The target is an ABM domain-containing protein from an unclassified Cellvibrio, and the binder is a nanobody, numbered here sequentially along the chain.

Target sequence: MAITRINNFEAKVGSEQKLYEFLQSVISVVKNCPGCIGCQLLRSTENSANLVIVEQWDSIEAHRNAASAIPPEQLKAAYDFFATPPSGSYYTE

Starting nanobody: QVQLVESGGGVVQPGRSLRLSCAASGSISSFLFVGWYRQAPGKQRELVASIFNAVSLTNYADSVKGRFTISRDNSKNTMYLQMNSLKPEDTAVYYCYAFRLVPKKGGTFERLWYWGQGTQVTVSS

Predicted starting complex, target first:
């Protein structure tokens, strides 16, 4: 049964566009991950600092494998765009 | 397989500059990350600078921010590390690297790291 992952991001003031562009590149990587059915980057119409990636996966394990694939030190500079740590949860229908 | 070859290391006085080059035998834009690590004698290898190729996002160790600049020239399959305001603490063997993920059956990844042979940088009076 397919699993939905919803990831929440909040940009620092002035980093909204940089965060958006970075997350677009993340989408390109995620789409090619094993078990990824699809993913979509969304921007809040009410607050441009808030962004969401909605992903569909074959399983929770498939998402966990993809999420752990990159050593975190390689992405440290991206944390300069975040006002708060990113968060996410799994959902089913 | 890709081969990575560093050049440009040497001995310099504090405050001076060096530019390291890393020539790749294949396309460096095909890797997820490219960059530089360094290792001082008796210490663990540490990340100095990297590029997330998808958006050209650069990442630096705190100890080198503002002094070092990583760049690449995809047409030459070469990346560079410009090292300004060098300090004795920067003395190390510098390694260029490339990293990519290869998907495997069963929903896992093989992590592929490619390393150069290293080039010595010595900063001393």
């Amino acid at each position: 049964m397919a699993i939905t992952r919803i990831n929440n991001f909040e940009a620092k003031v002035g980093s909204e566009q940089k965060l958006y562009e970075f997350l677009q590149s993340v989408i390109s990587v995620v789409k090619n991950c094993p078990g990824c059915i699809g993913c979509q980057l969304l921007r809040s119409t009410e607050n441009s600092a808030n962004l969401v990636i909605v992903e569909q996966w074959d399983s929770i394990e498939a998402h966990r494998n993809a999420a752990s694939a990159i050593p975190p030190e390689q992405l440290k500079a991206a944390y300069d765009f975040f006002a708060t740590p990113p968060s996410g949860s799994y959902y089913t229908e | 397989q890709v081969q990575l070859v560093e050049s440009g290391g040497g001995v310099v006085q504090p405050g001076r500059s060096l530019r390291l080059s890393c020539a790749a035998s294949g396309s460096i834009s095909s890797f997820l990350f490219v960059g530089w690590y360094r290792q001082a004698p008796g210490k663990q290898r540490e990340l100095v600078a990297s590029i997330f190729n998808a958006v050209s996002l650069t990442n630096y160790a705190d100890s080198v921010k503002g002094r070092f600049t990583i760049s690449r020239d995809n047409s030459k399959n070469t990346m560079y590390l410009q090292m300004n305001s060098l300090k004795p603490e920067d003395t190390a063997v510098y390694y260029c690297y490339a990293f990519r993920l290869v998907p495997k059956k069963g929903g896992t990844f093989e992590r592929l790291w490619y390393w150069g042979q290293g080039t010595q940088v010595t900063v001393s009076s």

Every structure and every outcome below is computed, not measured; these are a model's predictions, and no experiment has yet tested them.

## Trial 1: F33I/R111K

The starting design is the first parent. Its Phe33, in CDR1, packs against target residues Ile70, Gln74 and Leu75. Its Arg111, in CDR3, uses its side chain to hydrogen-bond to the target backbone at Ser68 and Ala69. The substitutions put a smaller, non-aromatic side chain at 33 and a different positive one at 111.

Per the run, F33I/R111K appears to compromise binding, so the parent is kept. The variant has no reliable modelled pose, and its new contacts cannot be read. Loss of the aromatic ring at 33 may contribute, but the pair is not separated here.

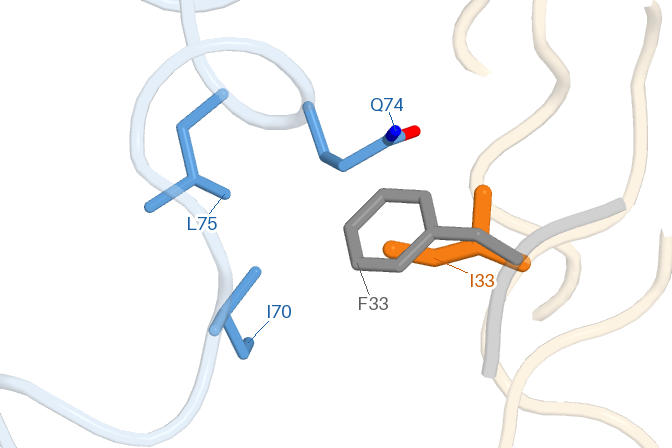
Close-up of F33I, with the old side chain in gray, the new one in orange and target residues Ile70, Gln74 and Leu75 in blue. In every panel, a dashed line is a polar contact in that particular model; some don't hold up in repeat predictions, and the text doesn't count them.

## Trial 2: S50T/L101H

Still from the starting design, this trial alters CDR2 and CDR3. The binder's Ser50 makes only marginal contact with target Gln74, while its Leu101 packs on target Ala69. Threonine adds a methyl group at 50; histidine brings a polar ring to 101.

Carrying S50T/L101H, the binder is predicted to attach far less firmly to the target, and the parent stands. No trustworthy pose emerges for the variant. A plausible factor is the polar histidine replacing a greasy leucine beside an alanine, though S50T cannot be excluded.

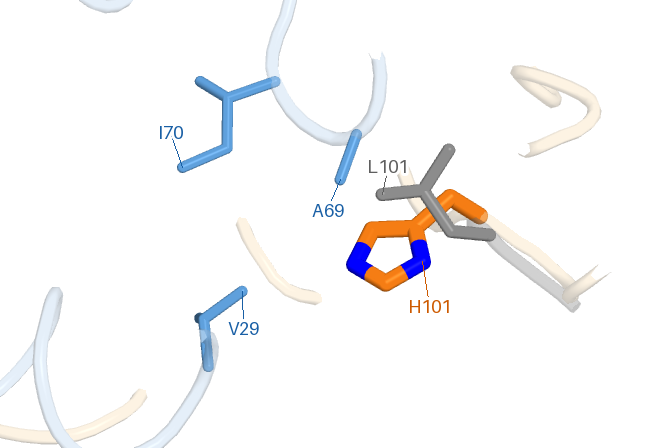
Close-up of L101H near target residues Val29, Ala69 and Ile70.

## Trial 3: Y97W/F99Y/P103Y

Three CDR3 residues of the same parent change together. Tyr97 both hydrogen-bonds to and packs on target Gln74, Phe99 packs on target Pro71, and Pro103 packs on target Pro34. All three replacements are aromatic.

The effect of Y97W/F99Y/P103Y on predicted binding, judged against the parent, is a reduction. The parent is retained. With no dependable pose to inspect, the contacts do not say which substitution matters; the larger side chain at 103 is one possible source of crowding.

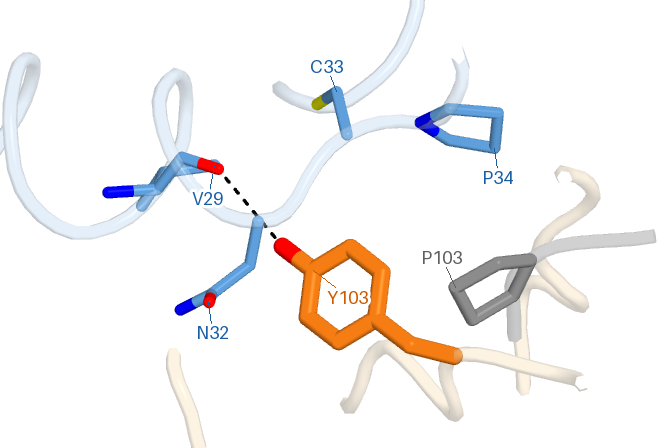
Close-up of P103Y near target residues Val29, Asn32, Cys33 and Pro34.

## Trial 4: G107D/F109Y/R111K

The starting design is again the parent. Binder Gly107 hydrogen-bonds through its backbone to target Asn65. Phe109 packs against target Cys33, Pro34, Asn65, Ala66 and Ala69, and Arg111 holds the target backbone at Ser68 and Ala69. Position 107 gains an acidic side chain, 109 a hydroxyl, and 111 the lysine already seen in trial 1.

Per the run, G107D/F109Y/R111K appears to boost binding, and all three substitutions carry forward into a new parent. Asp107 keeps the backbone hydrogen bond to Asn65, packs on target Pro34 and Ala62, and reaches the backbone of Gly35, although it sits near the like-charged Asp58. Tyr109 keeps most of the old packing but not that on Cys33; Lys111 packs on Ala69 without the arginine's hydrogen bonds. The added side-chain contacts at 107 probably help, but the trial does not isolate them.

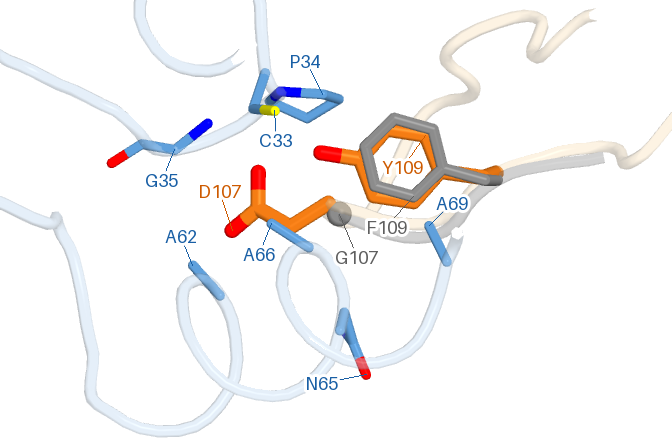
Close-up of F109Y and G107D near target residues Cys33, Pro34, Gly35, Ala62, Asn65, Ala66 and Ala69.

## Trial 5: A54D/D107R

In the new parent, Ala54 in CDR2 lies at the margin of target Ser25. Asp107 has the contacts just described, including its uneasy closeness to target Asp58. One substitution introduces a negative charge at 54; the other reverses the charge at 107.

Carrying A54D/D107R, the binder is expected to attach more firmly to the target, and both substitutions are carried forward. Arg107 forms a salt bridge with Asp58, packs on target Pro34, Gly35 and Ala62, and keeps the backbone link to Asn65. Asp54 has no steady contact. Elsewhere there are trade-offs: binder Phe52 gains packing on target Ser25 and Val26, while binder Asp62 loses a salt bridge with target Lys76. Replacing like charges with opposite ones at 107 is the likeliest reason for the gain, though A54D came with it.

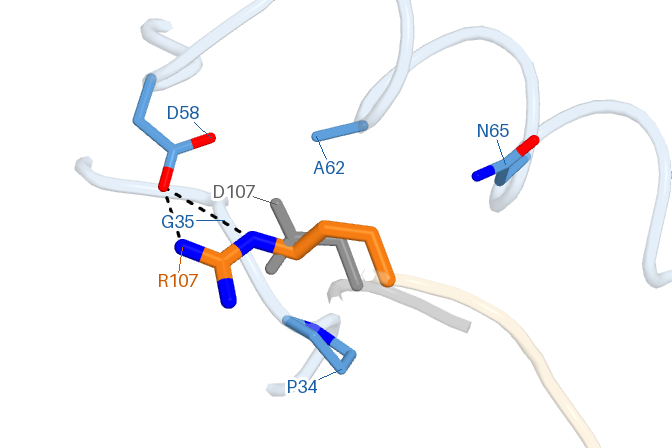
Close-up of D107R near target residues Pro34, Gly35, Asp58, Ala62 and Asn65.

## Trial 6: R107G/Y109A

Two CDR3 side chains of the current parent are cut back. Arg107 carries the salt bridge to target Asp58 and the packing around it; Tyr109 packs on target Pro34, Asn65, Ala66 and Ala69. Glycine removes the first side chain entirely, and alanine leaves only a methyl group of the second.

The effect of R107G/Y109A on predicted binding, judged against the parent, is a large reduction, and neither substitution is kept. The variant's placement is too uncertain to interpret. Losing the charge at 107 and the aromatic bulk at 109 would both be expected to hurt, in unknown proportion.

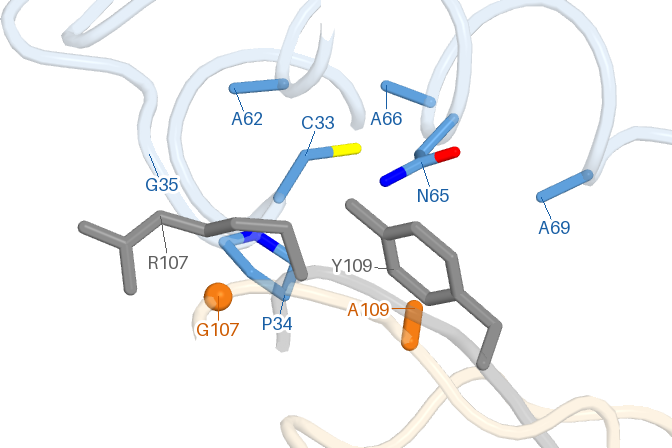
Close-up of R107G and Y109A near target residues Cys33, Pro34, Gly35, Ala62, Asn65, Ala66 and Ala69.

## Trial 7: S50G/S56G

The same parent now changes at two CDR2 serines. Ser50 touches target Gln74 only lightly, whereas Ser56 hydrogen-bonds to target Ser25. Glycine takes away both hydroxyls.

Per the run, S50G/S56G appears to compromise binding severely, and the parent is unchanged. The model does not settle on a pose. The missing hydrogen bond from 56 is a reasonable suspect, as is the extra flexibility glycine gives a loop, but the two positions remain entangled.

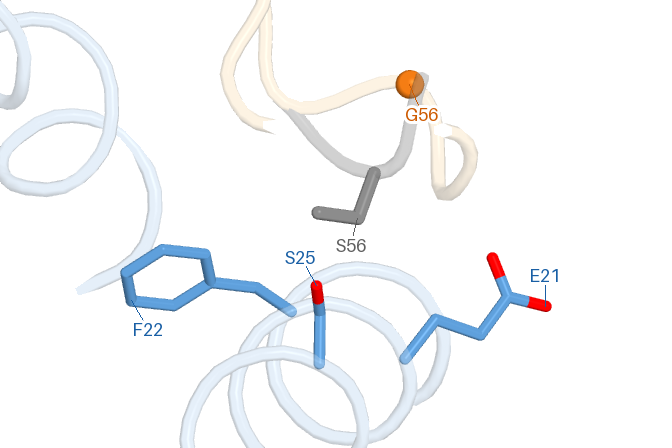
S56G laid onto the earlier design's pose, near target residues Glu21, Phe22 and Ser25.

## Trial 8: R107Y/E110D

The parent is still the trial 5 design. Arg107 pairs with target Asp58 and packs on Pro34, Gly35 and Ala62. Its neighbor Glu110 has no steady target contact. Position 107 exchanges a positive charge for an aromatic ring with a hydroxyl, while 110 stays acidic but becomes shorter.

Carrying R107Y/E110D, the binder is predicted to attach more firmly to the target, and both substitutions join the parent. Tyr107 packs on target Pro34, Gly35, Asp58 and Ala62, hydrogen-bonds to Asp58, and preserves the backbone hydrogen bond to Asn65. Asp110 remains without a steady contact. A ring that packs while still offering Asp58 a polar partner may explain the gain, but the share due to E110D is unknown.

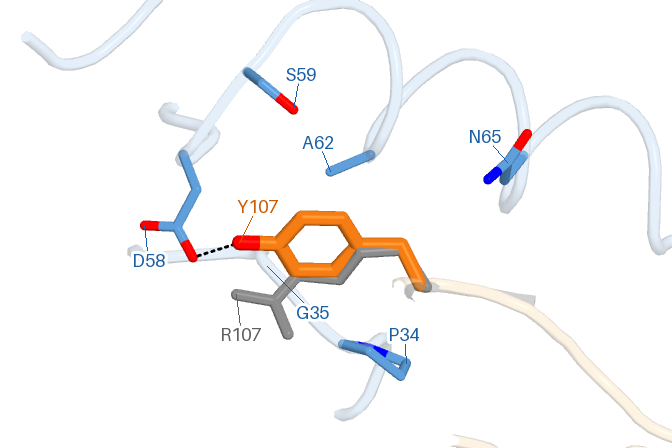
Close-up of R107Y near target residues Pro34, Gly35, Asp58, Ser59, Ala62 and Asn65.

## Trial 9: L57S/Y107L

From the trial 8 parent, this trial alters CDR2 and CDR3. Leu57 packs into a group of target residues, Phe22, Leu75, Ala77, Ala78 and Phe81. Tyr107 has the contacts just gained. Serine is small and polar; leucine is greasy but has no hydroxyl.

The effect of L57S/Y107L on predicted binding, judged against the parent, is a large reduction. The parent remains. No convincing pose is available, but a polar group facing the hydrophobic cluster and the loss of the hydrogen bond to Asp58 are both credible costs.

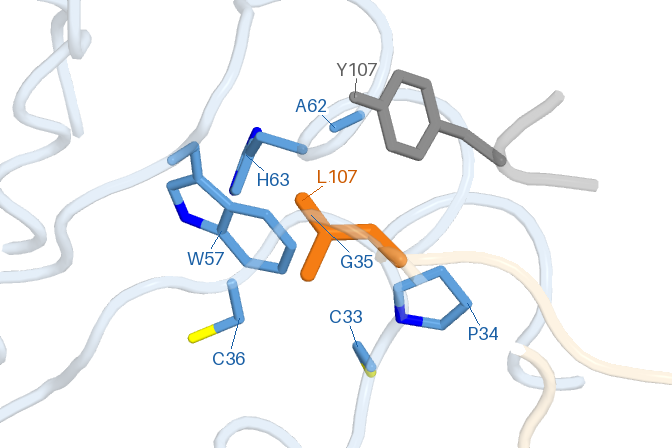
Y107L laid onto the earlier design's pose, near target residues Cys33, Pro34, Gly35, Cys36, Trp57, Ala62 and His63.

## Trial 10: F52I/T108Q

In the same parent, Phe52 of CDR2 packs on target Phe22, Ser25, Val26, Val29 and Leu75. Thr108 of CDR3 only grazes target Asn65. Isoleucine stays hydrophobic but is smaller and not aromatic; glutamine is longer than threonine.

Per the run, F52I/T108Q appears to compromise binding by a wide margin, so the parent holds. The variant's contacts are unresolved. Phe52 has far more to lose than Thr108, which makes the missing ring the likelier cause, not a proven one.

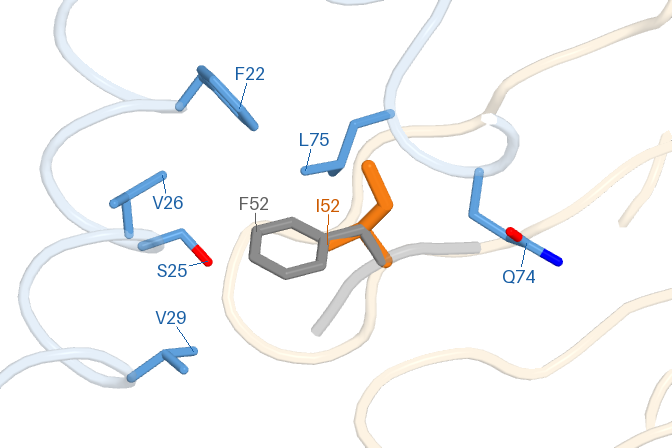
F52I laid onto the earlier design's pose, near target residues Phe22, Ser25, Val26, Val29, Gln74 and Leu75.

## Trial 11: L57I/N59S

Two CDR2 positions of that parent change. Leu57 fills the cluster described in trial 9. The side chain of Asn59 hydrogen-bonds to the target backbone at Glu73 and Ala77, and also packs on Gln74 and Ala77.

Carrying L57I/N59S, the binder is predicted to attach far less firmly to the target, and the parent is kept. This time a pose can be read. Ile57 packs only on target Glu21 and Phe22, and Ser59 only on Ala77, with both backbone hydrogen bonds gone. Binder Ser56 also loses its bond to Ser25. A new salt bridge from binder Lys65 to target Asp80 evidently does not compensate. Serine's shorter side chain plausibly accounts for the losses at 59.

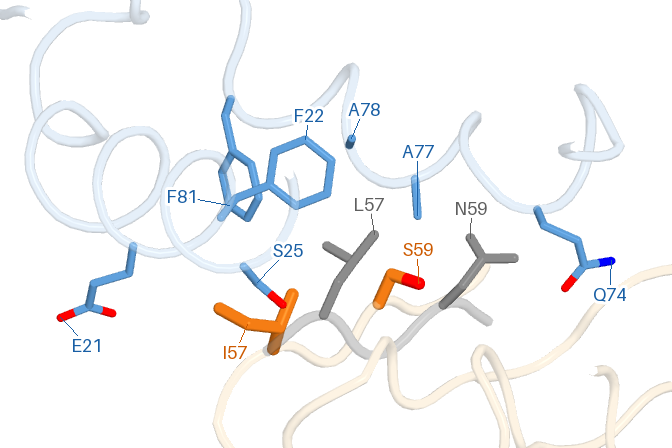
Close-up of L57I and N59S near target residues Glu21, Phe22, Ser25, Gln74, Ala77, Ala78 and Phe81.

## Trial 12: F52M/N59Y/L101Y

The parent's Phe52 and Asn59 have the contacts given above, and Leu101 still packs on target Ala69. Methionine is flexible and non-aromatic, while tyrosine adds bulk at both 59 and 101.

The effect of F52M/N59Y/L101Y on predicted binding, judged against the parent, is a large reduction, and none of the three is adopted. The modelled pose is unreliable. Tyrosine is a poor stand-in for the compact amide at 59, which may be part of the cause.

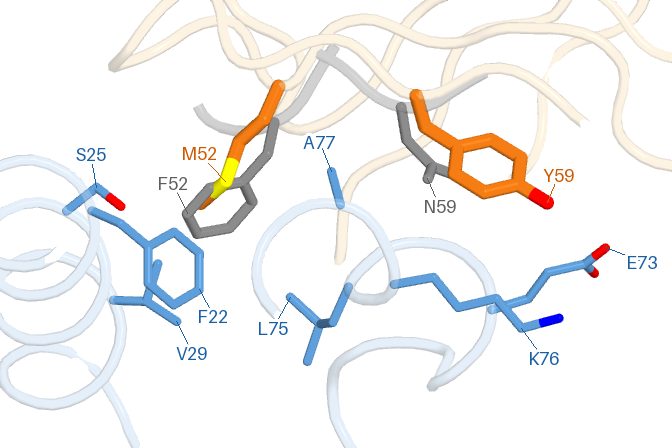
Close-up of F52M and N59Y near target residues Phe22, Ser25, Val29, Glu73, Leu75, Lys76 and Ala77.

## Trial 13: G106S/W113R

Both changes to the parent fall in CDR3. Gly106 brushes target Glu61 and Asn65, and Trp113 packs on target Pro71. Serine adds a small side chain; arginine replaces a broad aromatic surface with a charged chain.

Per the run, G106S/W113R appears to compromise binding heavily, leaving the parent in place. No pose is firm enough to show new contacts. Loss of the aromatic partner for Pro71 is a sensible inference, with G106S a possible contributor.

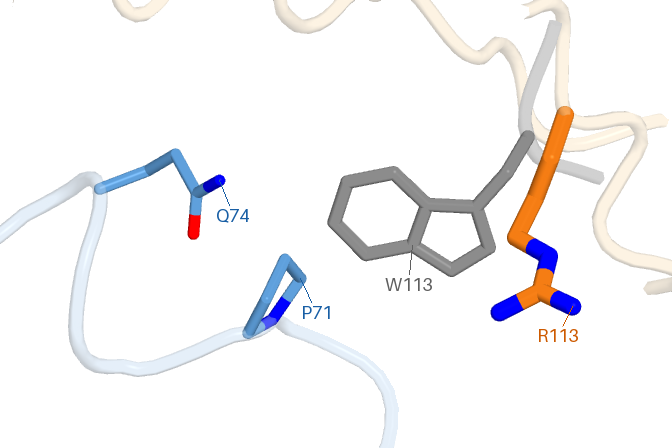
W113R laid onto the earlier design's pose, near target residues Pro71 and Gln74.

## Trial 14: F99H/K111G

The parent's Phe99 packs on target Pro71, and Lys111 packs on target Ala69. Histidine is a smaller, more polar ring, and glycine has no side chain.

Carrying F99H/K111G, the binder is expected to attach much less firmly to the target. The parent stays. Its replacement contacts cannot be determined, but both substitutions shrink nonpolar contact area, which fits the result.

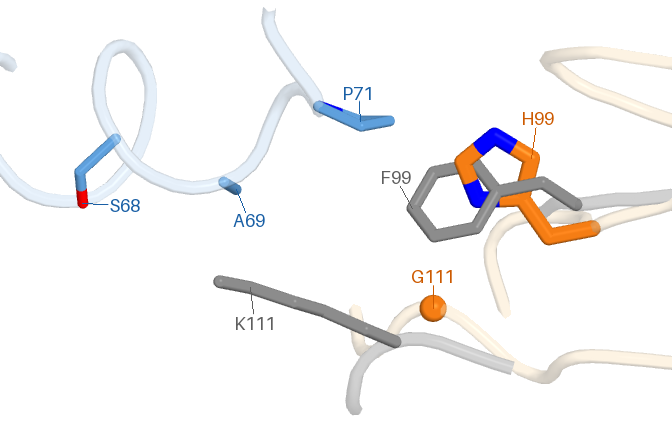
F99H and K111G laid onto the earlier design's pose, near target residues Ser68, Ala69 and Pro71.

## Trial 15: Y97R/L101M

In the parent, Tyr97 hydrogen-bonds to and packs on target Gln74, and Leu101 packs on target Ala69. Arginine can still hydrogen-bond but lacks the ring; methionine remains hydrophobic.

The effect of Y97R/L101M on predicted binding, judged against the parent, is a large reduction, and the parent does not change. The computed pose is not dependable. Since L101M is the milder change, loss of the ring at 97 is the more likely problem, though this is unconfirmed.

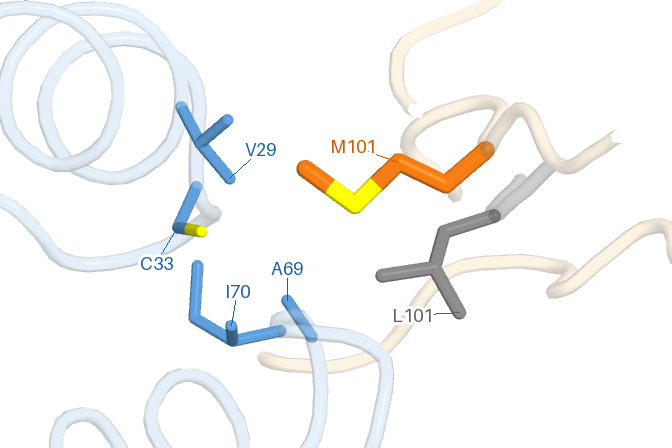
Close-up of L101M near target residues Val29, Cys33, Ala69 and Ile70.

## Trial 16: L57A/K111F

The parent's Leu57 again faces the target's Phe22, Leu75, Ala77, Ala78 and Phe81, and Lys111 packs on Ala69. Alanine trims the first side chain; phenylalanine trades the second's charge for a ring.

Per the run, L57A/K111F appears to compromise binding strongly, so the parent is retained. The variant yields no secure pose. Alanine is probably too small to fill the space leucine occupies, but K111F may share the blame.

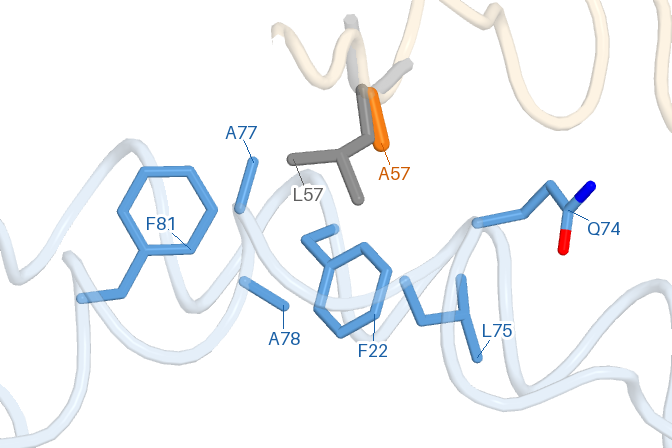
L57A laid onto the earlier design's pose, near target residues Phe22, Leu75, Ala77, Ala78, Phe81 and Gln74.

## What this target wants from a binder

The best design overall is the trial 8 parent, which differs from the start by A54D/G107Y/F109Y/E110D/R111K and is predicted to bind far better.

Final nanobody: QVQLVESGGGVVQPGRSLRLSCAASGSISSFLFVGWYRQAPGKQRELVASIFNDVSLTNYADSVKGRFTISRDNSKNTMYLQMNSLKPEDTAVYYCYAFRLVPKKGYTYDKLWYWGQGTQVTVSS

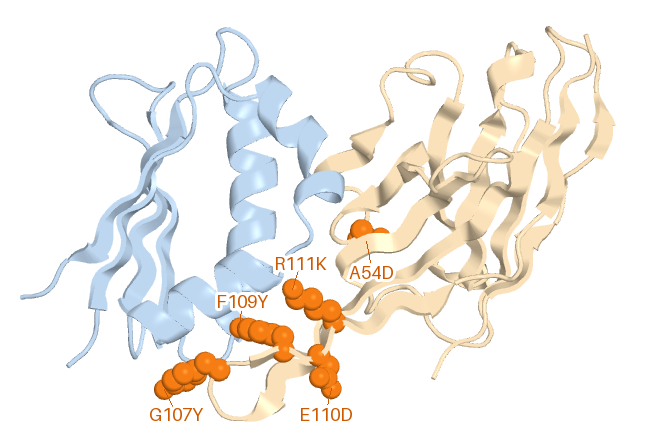
The whole final complex, with the target in pale blue, the binder in pale orange and the side chains that differ from the start as orange spheres.

The predictions favor a binder that meets two kinds of surface. In CDR2, they favor hydrophobic side chains of the right size: Phe52 and Leu57 cover the target's Phe22, Leu75 and neighboring residues. Every replacement tried at either position, whether smaller, polar or differently shaped, belongs to a losing trial. Between these sits a need for polar precision, with Ser56 bonding to Ser25 and Asn59 reaching the target backbone.

In CDR3, position 107 is the most instructive. Aspartate, arginine and then tyrosine each arrive in an improving trial, while glycine and leucine appear in losing ones. This favors a side chain that both packs around Pro34 and Ala62 and satisfies Asp58; a negative charge there is tolerated but improvable. Aromatic residues at 97, 99, 109 and 113 suit Gln74, Pro71 and the Pro34 to Ala69 surface, and Leu101 suits Ala69. Lysine at 111 is acceptable in the right company, since it appears in both a losing and a winning trial.

The things to avoid are trimming the CDR2 hydrophobics, removing the side chain at 107, and placing charge where an aromatic residue meets Pro71. Because substitutions were always combined, these lessons describe positions under suspicion more securely than they assign blame to any single change.